# Editing a nanobody against an ArnR1-like winged helix protein

The target is an ArnR1-like winged helix-turn-helix domain-containing protein, possibly just one domain of it. The binding site combines loops and short strands with flanking helices.

Target sequence: MDWDKYGFVSASKYRKKVVLALQKKPKTPKEIEEEVGYHLSHVSNTLGELSDEGIVRCLTEKRSKGRVYGLTKLGEEIAQQLVK

Starting nanobody (VHH): QVQLVETGGGLVQPGGSLRLSCTASGFTSGDYFMTWYRQAPGKQRELVAVIALSSGGTNYTDSVRGRFTISRDNTKNMVYLQMNSLKPEDTAVYYCNVAGSKSWGQGTQVTVSS

Predicted starting complex, target first:
Amino acid sequence: MDWDKYGFVSASKYRKKVVLALQKKPKTPKEIEEEVGYHLSHVSNTLGELSDEGIVRCLTEKRSKGRVYGLTKLGEEIAQQLVK
Amino acid sequence: QVQLVETGGGLVQPGGSLRLSCTASGFTSGDYFMTWYRQAPGKQRELVAVIALSSGGTNYTDSVRGRFTISRDNTKNMVYLQMNSLKPEDTAVYYCNVAGSKSWGQGTQVTVSS
Repeated sequence: MDWDKYGFVSASKYRKKVVLALQKKPKTPKEIEEEVGYHLSHVSNTLGELSDEGIVRCLTEKRSKGRVYGLTKLGEEIAQQLVK
Repeated sequence: QVQLVETGGGLVQPGGSLRLSCTASGFTSGDYFMTWYRQAPGKQRELVAVIALSSGGTNYTDSVRGRFTISRDNTKNMVYLQMNSLKPEDTAVYYCNVAGSKSWGQGTQVTVSS
């Protein structure tokens, strides 16, 4: 477990909610917005932060529309720890 | 090295069905996404379907939702794409991939035409 990255996620309710939303399945930013209730631009920025830290991955190879994100192995480990 | 082999493509009439198979090797299991992409001539490669290996959760591009089903056989390291109600717009080379891999297989051609 990377506890520094766990701390990065757990210190923000926004990052926690986004990570937990992706635990069930890969999702678009719109699907995450609908589940967690944050503004789409905030969801997208949060996904960018999480991607930079290797916690999520964009699964669409080239941006055209409706990007899909999923948890990496690290992201899954963090999500599991968050729910304990 | 990740190795990917796609099979099951072919020529089919509109409204028909095909089942694509993907064998993936050379990676550790359990912690990856398995994905299907497609690329039509002159178009960008696009995501079709994804399955998260840990949760089994799936997602689909809107144009195939309700018609295509991604699934995995954990015992055989196989991923499938069941394609029903095929349309001419589904004509493409289909590729499977393991998320995070830059290796691609040859793909399998699906042609939907009368």

Every structure and binding verdict here comes from prediction, and none from experiment. Numbering is sequential along each chain, with no antibody scheme. Residues belong to the binder unless marked as the target's.

At the start, F33 in CDR1 rests on target P26, L59, G70 and L71. CDR2 reaches target K24, P26, E31 and E76, while framework Y37 and L47 meet target L59, T60 and V68. Each variant is built on, and compared with, the best design so far, called the working design.

## A52S/G100N

Problem: A52 in CDR2 packs on target P26, and G100 in CDR3 grazes target R57. Is A52S/G100N a predicted upgrade?

Solution: Yes, an upgrade in the prediction, and both edits are kept. S52 only brushes target P26 and E76, but N100 packs on target R57, and framework Q44 gains contact with target E61 and K62. A side chain at 100 may fill empty space, though neither edit is tested alone.

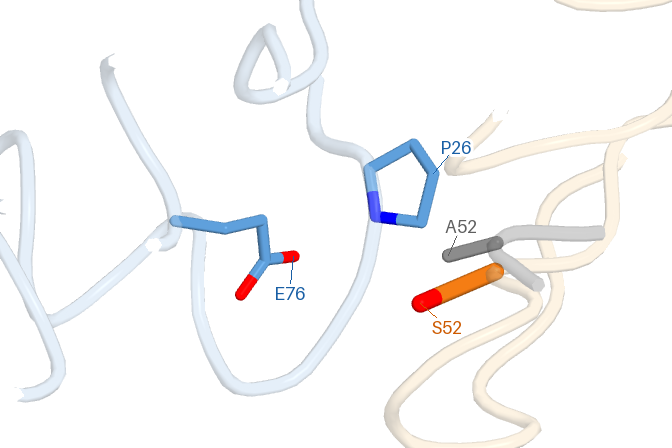
A52S beside target P26 and E76, with the old side chain gray, the new one orange and target residues blue. These views use one predicted model apiece and draw its polar contacts as dashes; the text goes by what most predictions agree on, which may be fewer bonds.

## Y32E/F33D

Problem: In CDR1, Y32 packs on target K73 and E76, and F33 on target L59 and L71. Does predicted binding get better or worse with Y32E/F33D?

Solution: Far worse, most likely, and the edits are dropped. No reliable pose emerges. Small acids probably cannot replace the rings, especially against leucines, where burying a charge is costly.

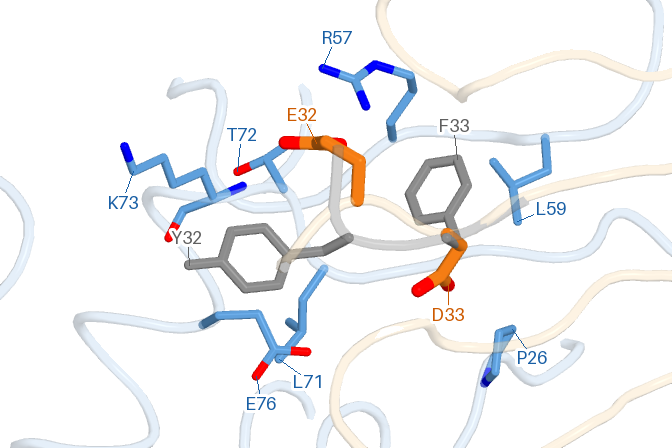
Y32E/F33D laid onto the earlier design's pose, near target L59, L71, K73 and E76.

## S55Y/A99T

Problem: S55 in CDR2 hydrogen-bonds to the target's K24 backbone, and A99 in CDR3 grazes target R57. How does S55Y/A99T affect modelled binding?

Solution: Very negatively, so neither edit stays. Y55 trades the hydrogen bond for packing on target Q23, and T99 packs on target R57 and L59. The added bulk may unsettle the fit, since Y32 loses target E76 and Q44 loses target E61.

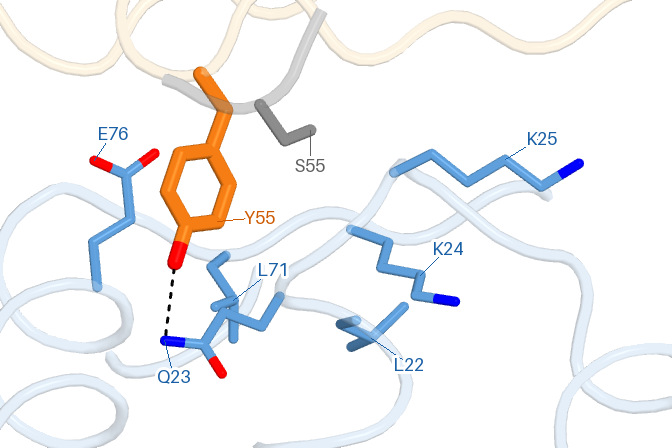
S55Y near target Q23, K24 and E76.

## S55R/N59E/N100R

Problem: S55 bonds to the target's K24 backbone, N59 in CDR2 bonds to the target's P26 backbone and E31, and N100 packs on target R57. Is the S55R/N59E/N100R version expected to be the better binder?

Solution: No, it is predicted to be far poorer and is set aside. R55 packs on target Q23. E59 forms a salt bridge with target K25 but loses the hydrogen bonds and sits near acidic target E31, while R100 lies against target R57. Like-charge repulsion plausibly outweighs the bridge.

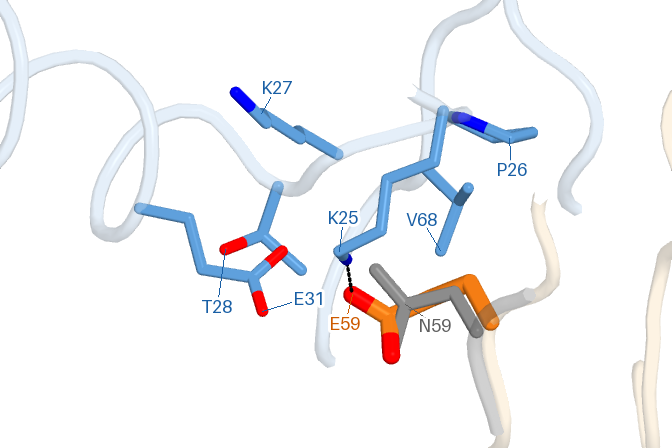
N59E among target K25, P26, E31 and V68.

## V50L/S55G/T58Y

Problem: In CDR2, V50 packs on target P26 and L59, S55 bonds to the target's K24 backbone, and T58 skims target K25. Could V50L/S55G/T58Y cost the binder some predicted grip?

Solution: Yes, the modelled grip loosens greatly, and the working design stands. L50 also reaches target V68, but G55 has no lasting contact and Y58 only brushes target K25 and P26. Losing the serine's hydrogen bond is again a plausible cost.

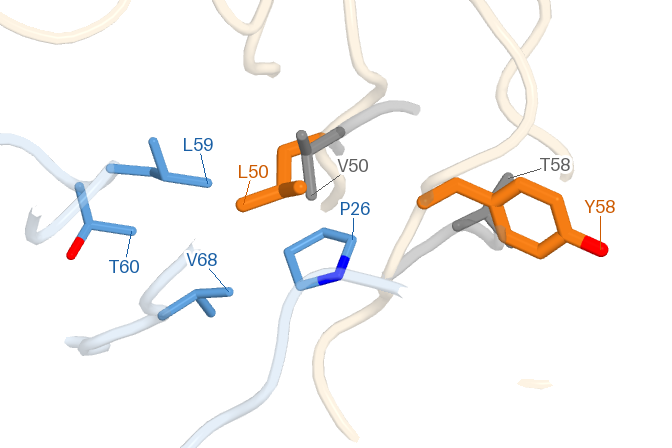
V50L and T58Y with target P26, L59, T60 and V68.

## Y32K/V50L/N100I

Problem: Y32 lies on target K73 and E76, V50 on target P26 and L59, and N100 on target R57. Is Y32K/V50L/N100I a computed upgrade?

Solution: No, a predicted downgrade, and it is discarded. L50 again adds target V68, and framework R45 pairs with target E61. However, K32 scarcely meets target K73 and I100 makes no stable contact, losses that probably outweigh the gains.

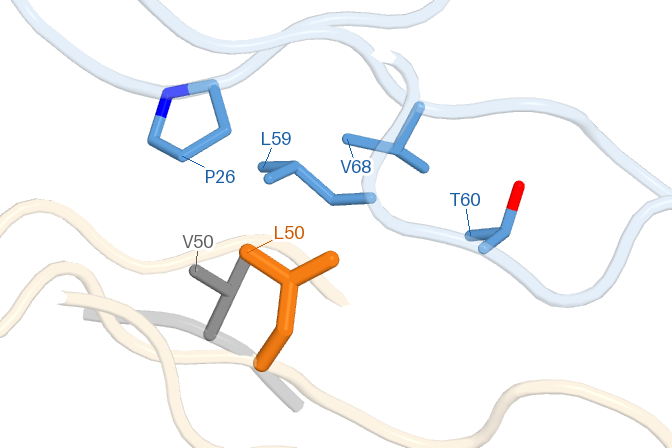
V50L with target P26, L59, T60 and V68.

## S55Q/G57E/N100D

Problem: S55 bonds to the target's K24 backbone, G57 in CDR2 skims target K24 to P26, and N100 rests on target R57. Is binding expected to get better or worse with S55Q/G57E/N100D?

Solution: Far worse, most likely, so nothing carries forward. E57 packs on target K25 and D100 forms a salt bridge with target R57, but Q55 merely grazes target Q23 and E76. Every replacement of S55 so far loses its hydrogen bond, a likely shared cost, though other edits always accompany it.

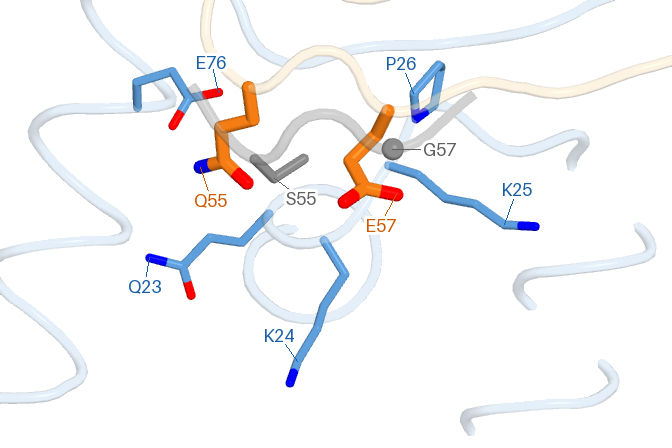
S55Q and G57E near target Q23, K24, K25 and E76.

## S29F/Y32N/F33Y

Problem: In CDR1, S29 has no lasting target contact, Y32 packs on target K73 and E76, and F33 on target L59 and L71. How does S29F/Y32N/F33Y affect predicted binding?

Solution: Negatively, and the variant is dropped. Y33 packs on target P26, L59 and G70 and hydrogen-bonds to the target's L71 backbone. F29 finds no partner, and N32 only brushes target R57. Losing the ring at 32 may cost more than Y33 brings.

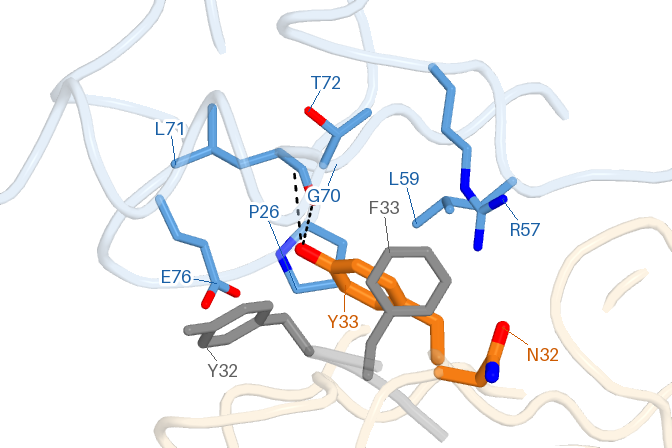
Y32N and F33Y near target P26, R57, L59, G70 and L71.

## F33Y/G57N/T58S

Problem: F33 packs on target L59 and L71, G57 skims target K24 to P26, and T58 skims target K25. Is the F33Y/G57N/T58S version predicted to bind better than the working design?

Solution: Yes, it is the better binder in the model and becomes the working design. Y33 repeats its packing and its bond to the target's L71 backbone, this time with Y32 present. N57 bonds to the target's K24 backbone and packs on target K25, while S58 stays peripheral. Adding backbone hydrogen bonds while keeping both rings probably helps.

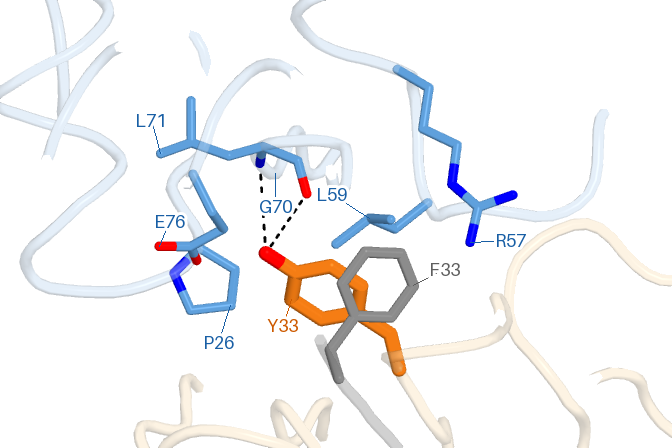
F33Y among target P26, L59, G70 and L71.

## Y32S/Y33R/S58K

Problem: Y32 rests on target K73. Y33 covers target P26, L59 and G70 and bonds to the target's L71 backbone, while S58 skims target K25 and P26. Could Y32S/Y33R/S58K loosen the modelled grip?

Solution: Yes, the predicted grip loosens severely, and the edits are discarded. The model finds no convincing pose. Both rings are gone again, and a positive charge at 33 seems no better suited to this nonpolar patch than a negative one.

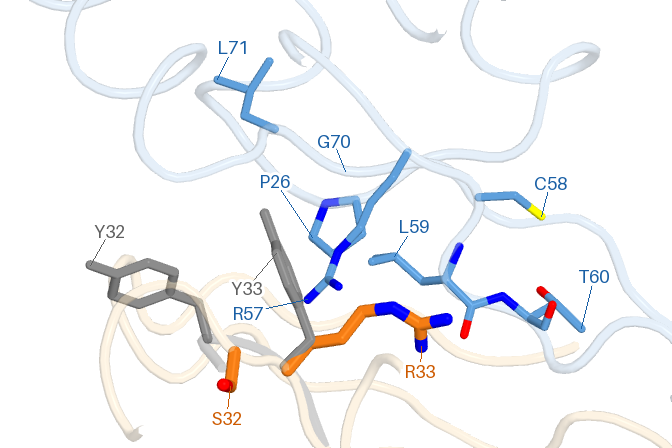
Y32S and Y33R laid onto the earlier design's pose, near target P26, L59, G70 and L71.

## Y32F/T35I/N57Y

Problem: Y32 packs on target K73, T35 in CDR1 grazes target L59, and N57 bonds to the target's K24 backbone and rests on target K25. Is Y32F/T35I/N57Y a predicted upgrade?

Solution: No, a large downgrade in the prediction, and it is not kept. F32 packs on target T72 and K73, I35 on target L59, and Y57 on target K24 and K25. Hydrogen bonds from 57, Y37 and Q44 disappear, and nonpolar contact apparently cannot replace them.

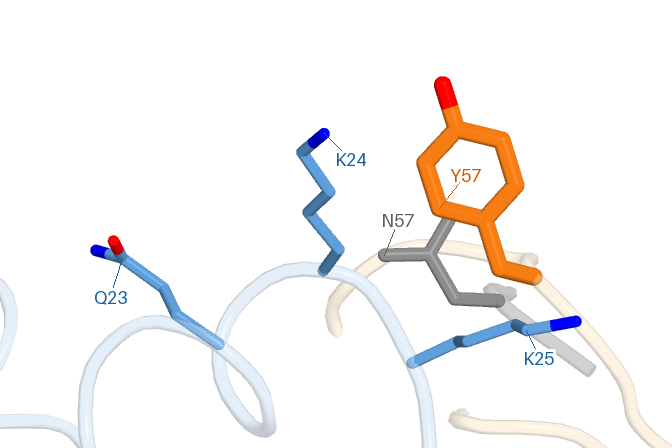
N57Y beside target Q23, K24 and K25.

## Y33F/T35G/N59L

Problem: Y33 bonds to the target's L71 backbone, T35 grazes target L59, and N59 packs on target K25 and bonds to the target's P26 backbone and E31. Does computed binding get better or worse with Y33F/T35G/N59L?

Solution: Far worse, most likely, so the working design stands. No dependable pose is found. F33 and L59 in the binder lack hydrogen-bonding side chains, and G35 may leave a gap, but the blame cannot be divided.

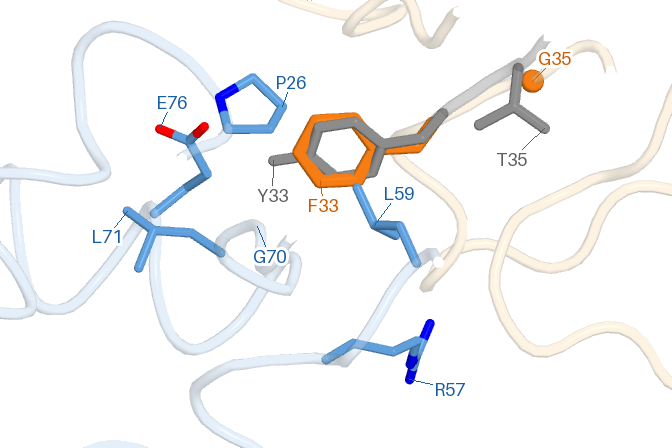
Y33F and T35G near target P26, L59, G70 and L71.

## Y32F/Y33F/N59R

Problem: Y32 rests on target K73, Y33 bonds to the target's L71 backbone, and N59 bonds to the target's P26 backbone and E31. How does Y32F/Y33F/N59R affect expected binding?

Solution: Very negatively, and the edits are dropped. Both rings still pack, and R59 forms a salt bridge with target E31, but the bonds to the target's L71 and P26 backbone vanish. Those bonds seem to matter more than the charge pair.

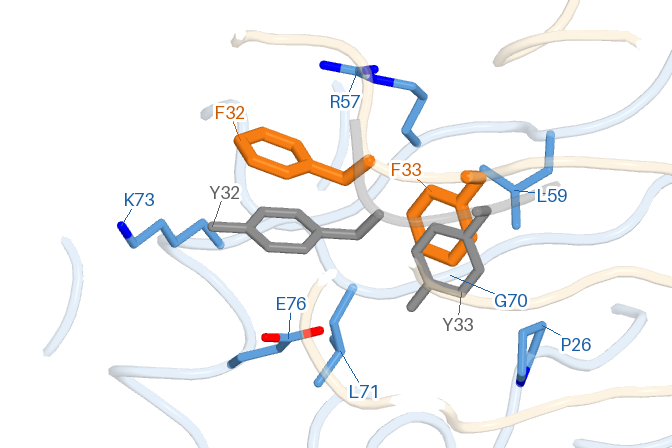
Y32F and Y33F near target L59, G70, L71 and K73.

## G30S/S54R/K102D

Problem: In the working design, G30 in CDR1, S54 in CDR2 and K102 in CDR3 have no lasting target contact. Is the G30S/S54R/K102D version expected to be the better binder?

Solution: Yes, it is predicted to bind better, and all its edits carry forward. The S30 backbone bonds to target R57, R54 forms a salt bridge with target E76, and D102 packs on target E61. A99 and N100 also gain hydrogen bonds to the strand holding target R57 and C58. Recruiting idle positions plausibly adds contact at little cost, though no single edit can take the credit.

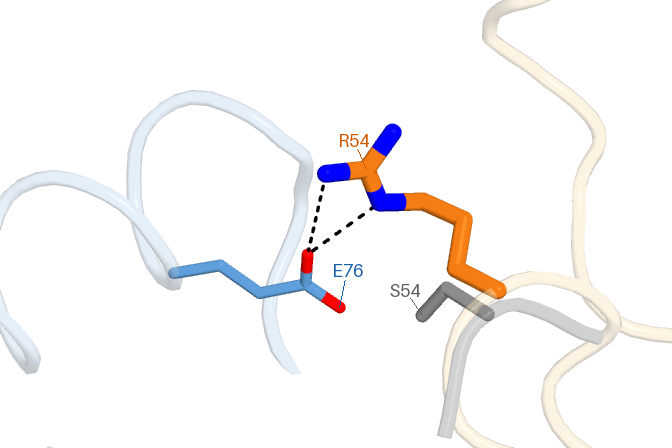
S54R beside target E76.

## S29F/S52A

Problem: S29 has no stable target contact, and S52 just brushes target E76. Could S29F/S52A cost the binder some predicted grip?

Solution: Yes, the modelled grip loosens greatly, and neither edit stays. F29 and A52 make no lasting contact, while R45 loses its bond to target S64 and A99 its bond to target R57. Contacts at the edited positions do not explain so large a drop; altered loop shape is one possibility.

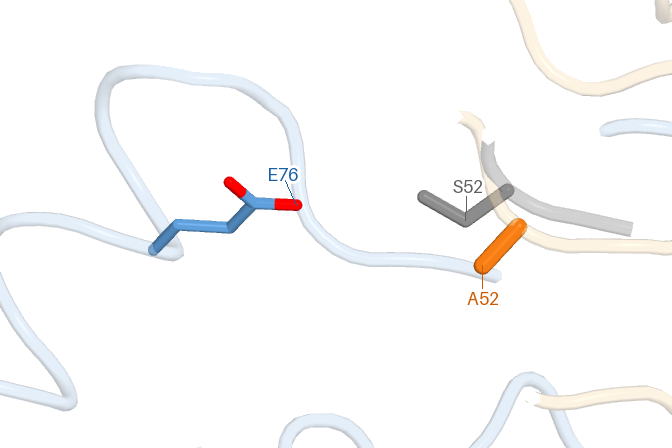
S52A near target E76.

## Y32N/S52A/S58T

Problem: Y32 now bonds to the target's backbone from L71 to K73 and packs on target T72, K73 and E76. S52 brushes target E76, and S58 skims target K25 and P26. Is Y32N/S52A/S58T a computed upgrade?

Solution: No, a predicted downgrade, so it is set aside. N32 bonds to target R57, E76 and the L71 backbone but lacks the ring's packing. A52 has no steady partner, T58 grazes target K25, and N100 loses bonds to target R57 and L59. The missing ring is again a plausible cause.

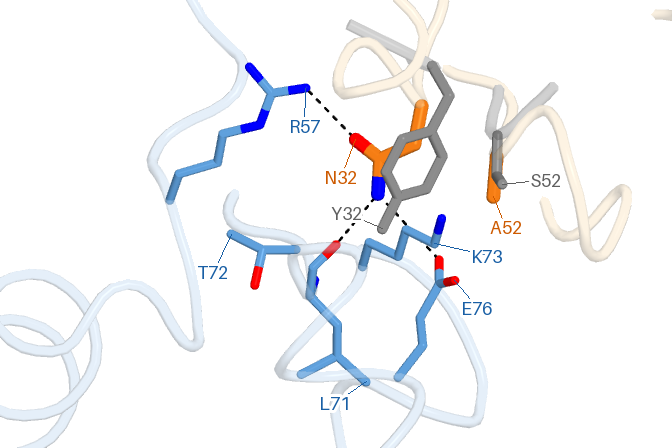
Y32N and S52A near target R57, L71, K73 and E76.

## Y33L/N57P

Problem: Y33 covers target P26, L59 and G70 and bonds to the target's L71 backbone, while N57 bonds to the target's K24 backbone. Does predicted binding get better or worse with Y33L/N57P?

Solution: Far worse, most likely, and the edits are dropped. L33 packs on target L59 and G70, and P57 on target K24 and K25. Neither side chain can donate a hydrogen bond, which may be why the pose shifts.

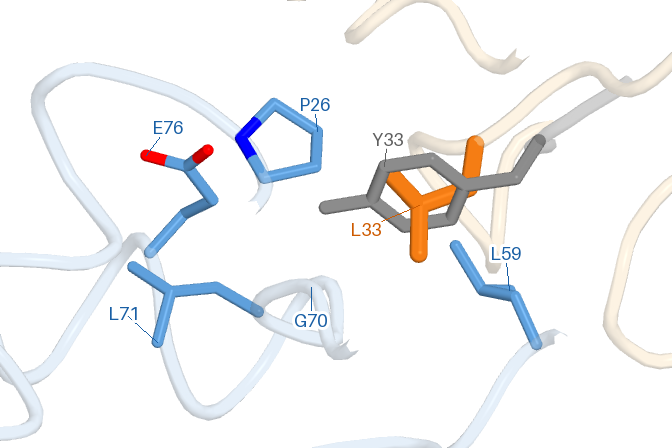
Y33L with target P26, L59, G70 and L71.

## The resulting design

The best design overall carries G30S/F33Y/A52S/S54R/G57N/T58S/G100N/K102D. It is predicted to bind far better than the start, with a confidently modelled interface.

Final sequence: QVQLVETGGGLVQPGGSLRLSCTASGFTSSDYYMTWYRQAPGKQRELVAVISLRSGNSNYTDSVRGRFTISRDNTKNMVYLQMNSLKPEDTAVYYCNVANSDSWGQGTQVTVSS

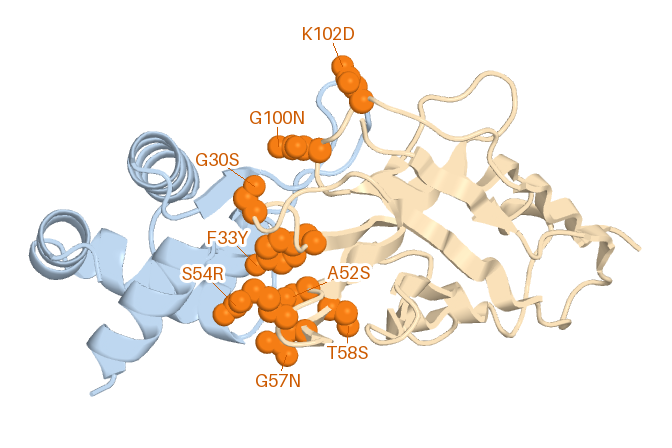
The whole final complex, with the target pale blue, the binder pale orange and side chains that differ from the start as orange spheres.

## What this target wants

The predictions favor tyrosines at 32 and 33, whose rings pack on target K73 and on the patch around target P26 and L59 while both residues bond to the target's backbone near L71. They favor asparagines at 57, 59 and 100, hydrogen-bonding to the target's K24 to P26 loop, E31 and the R57 strand. At the edges, R54 pairs with target E76 and D31 with target R57. Framework Y37, Q44, R45 and L47 hold the target's E61 to K65 loop.

The predictions disfavor charges at 33, removal of the ring at 32, like charges facing target E31 or R57, and trading backbone hydrogen bonds for bulk or a salt bridge. Serine appears worth keeping at 52 and 55. Because every variant combines edits, these preferences remain inferences.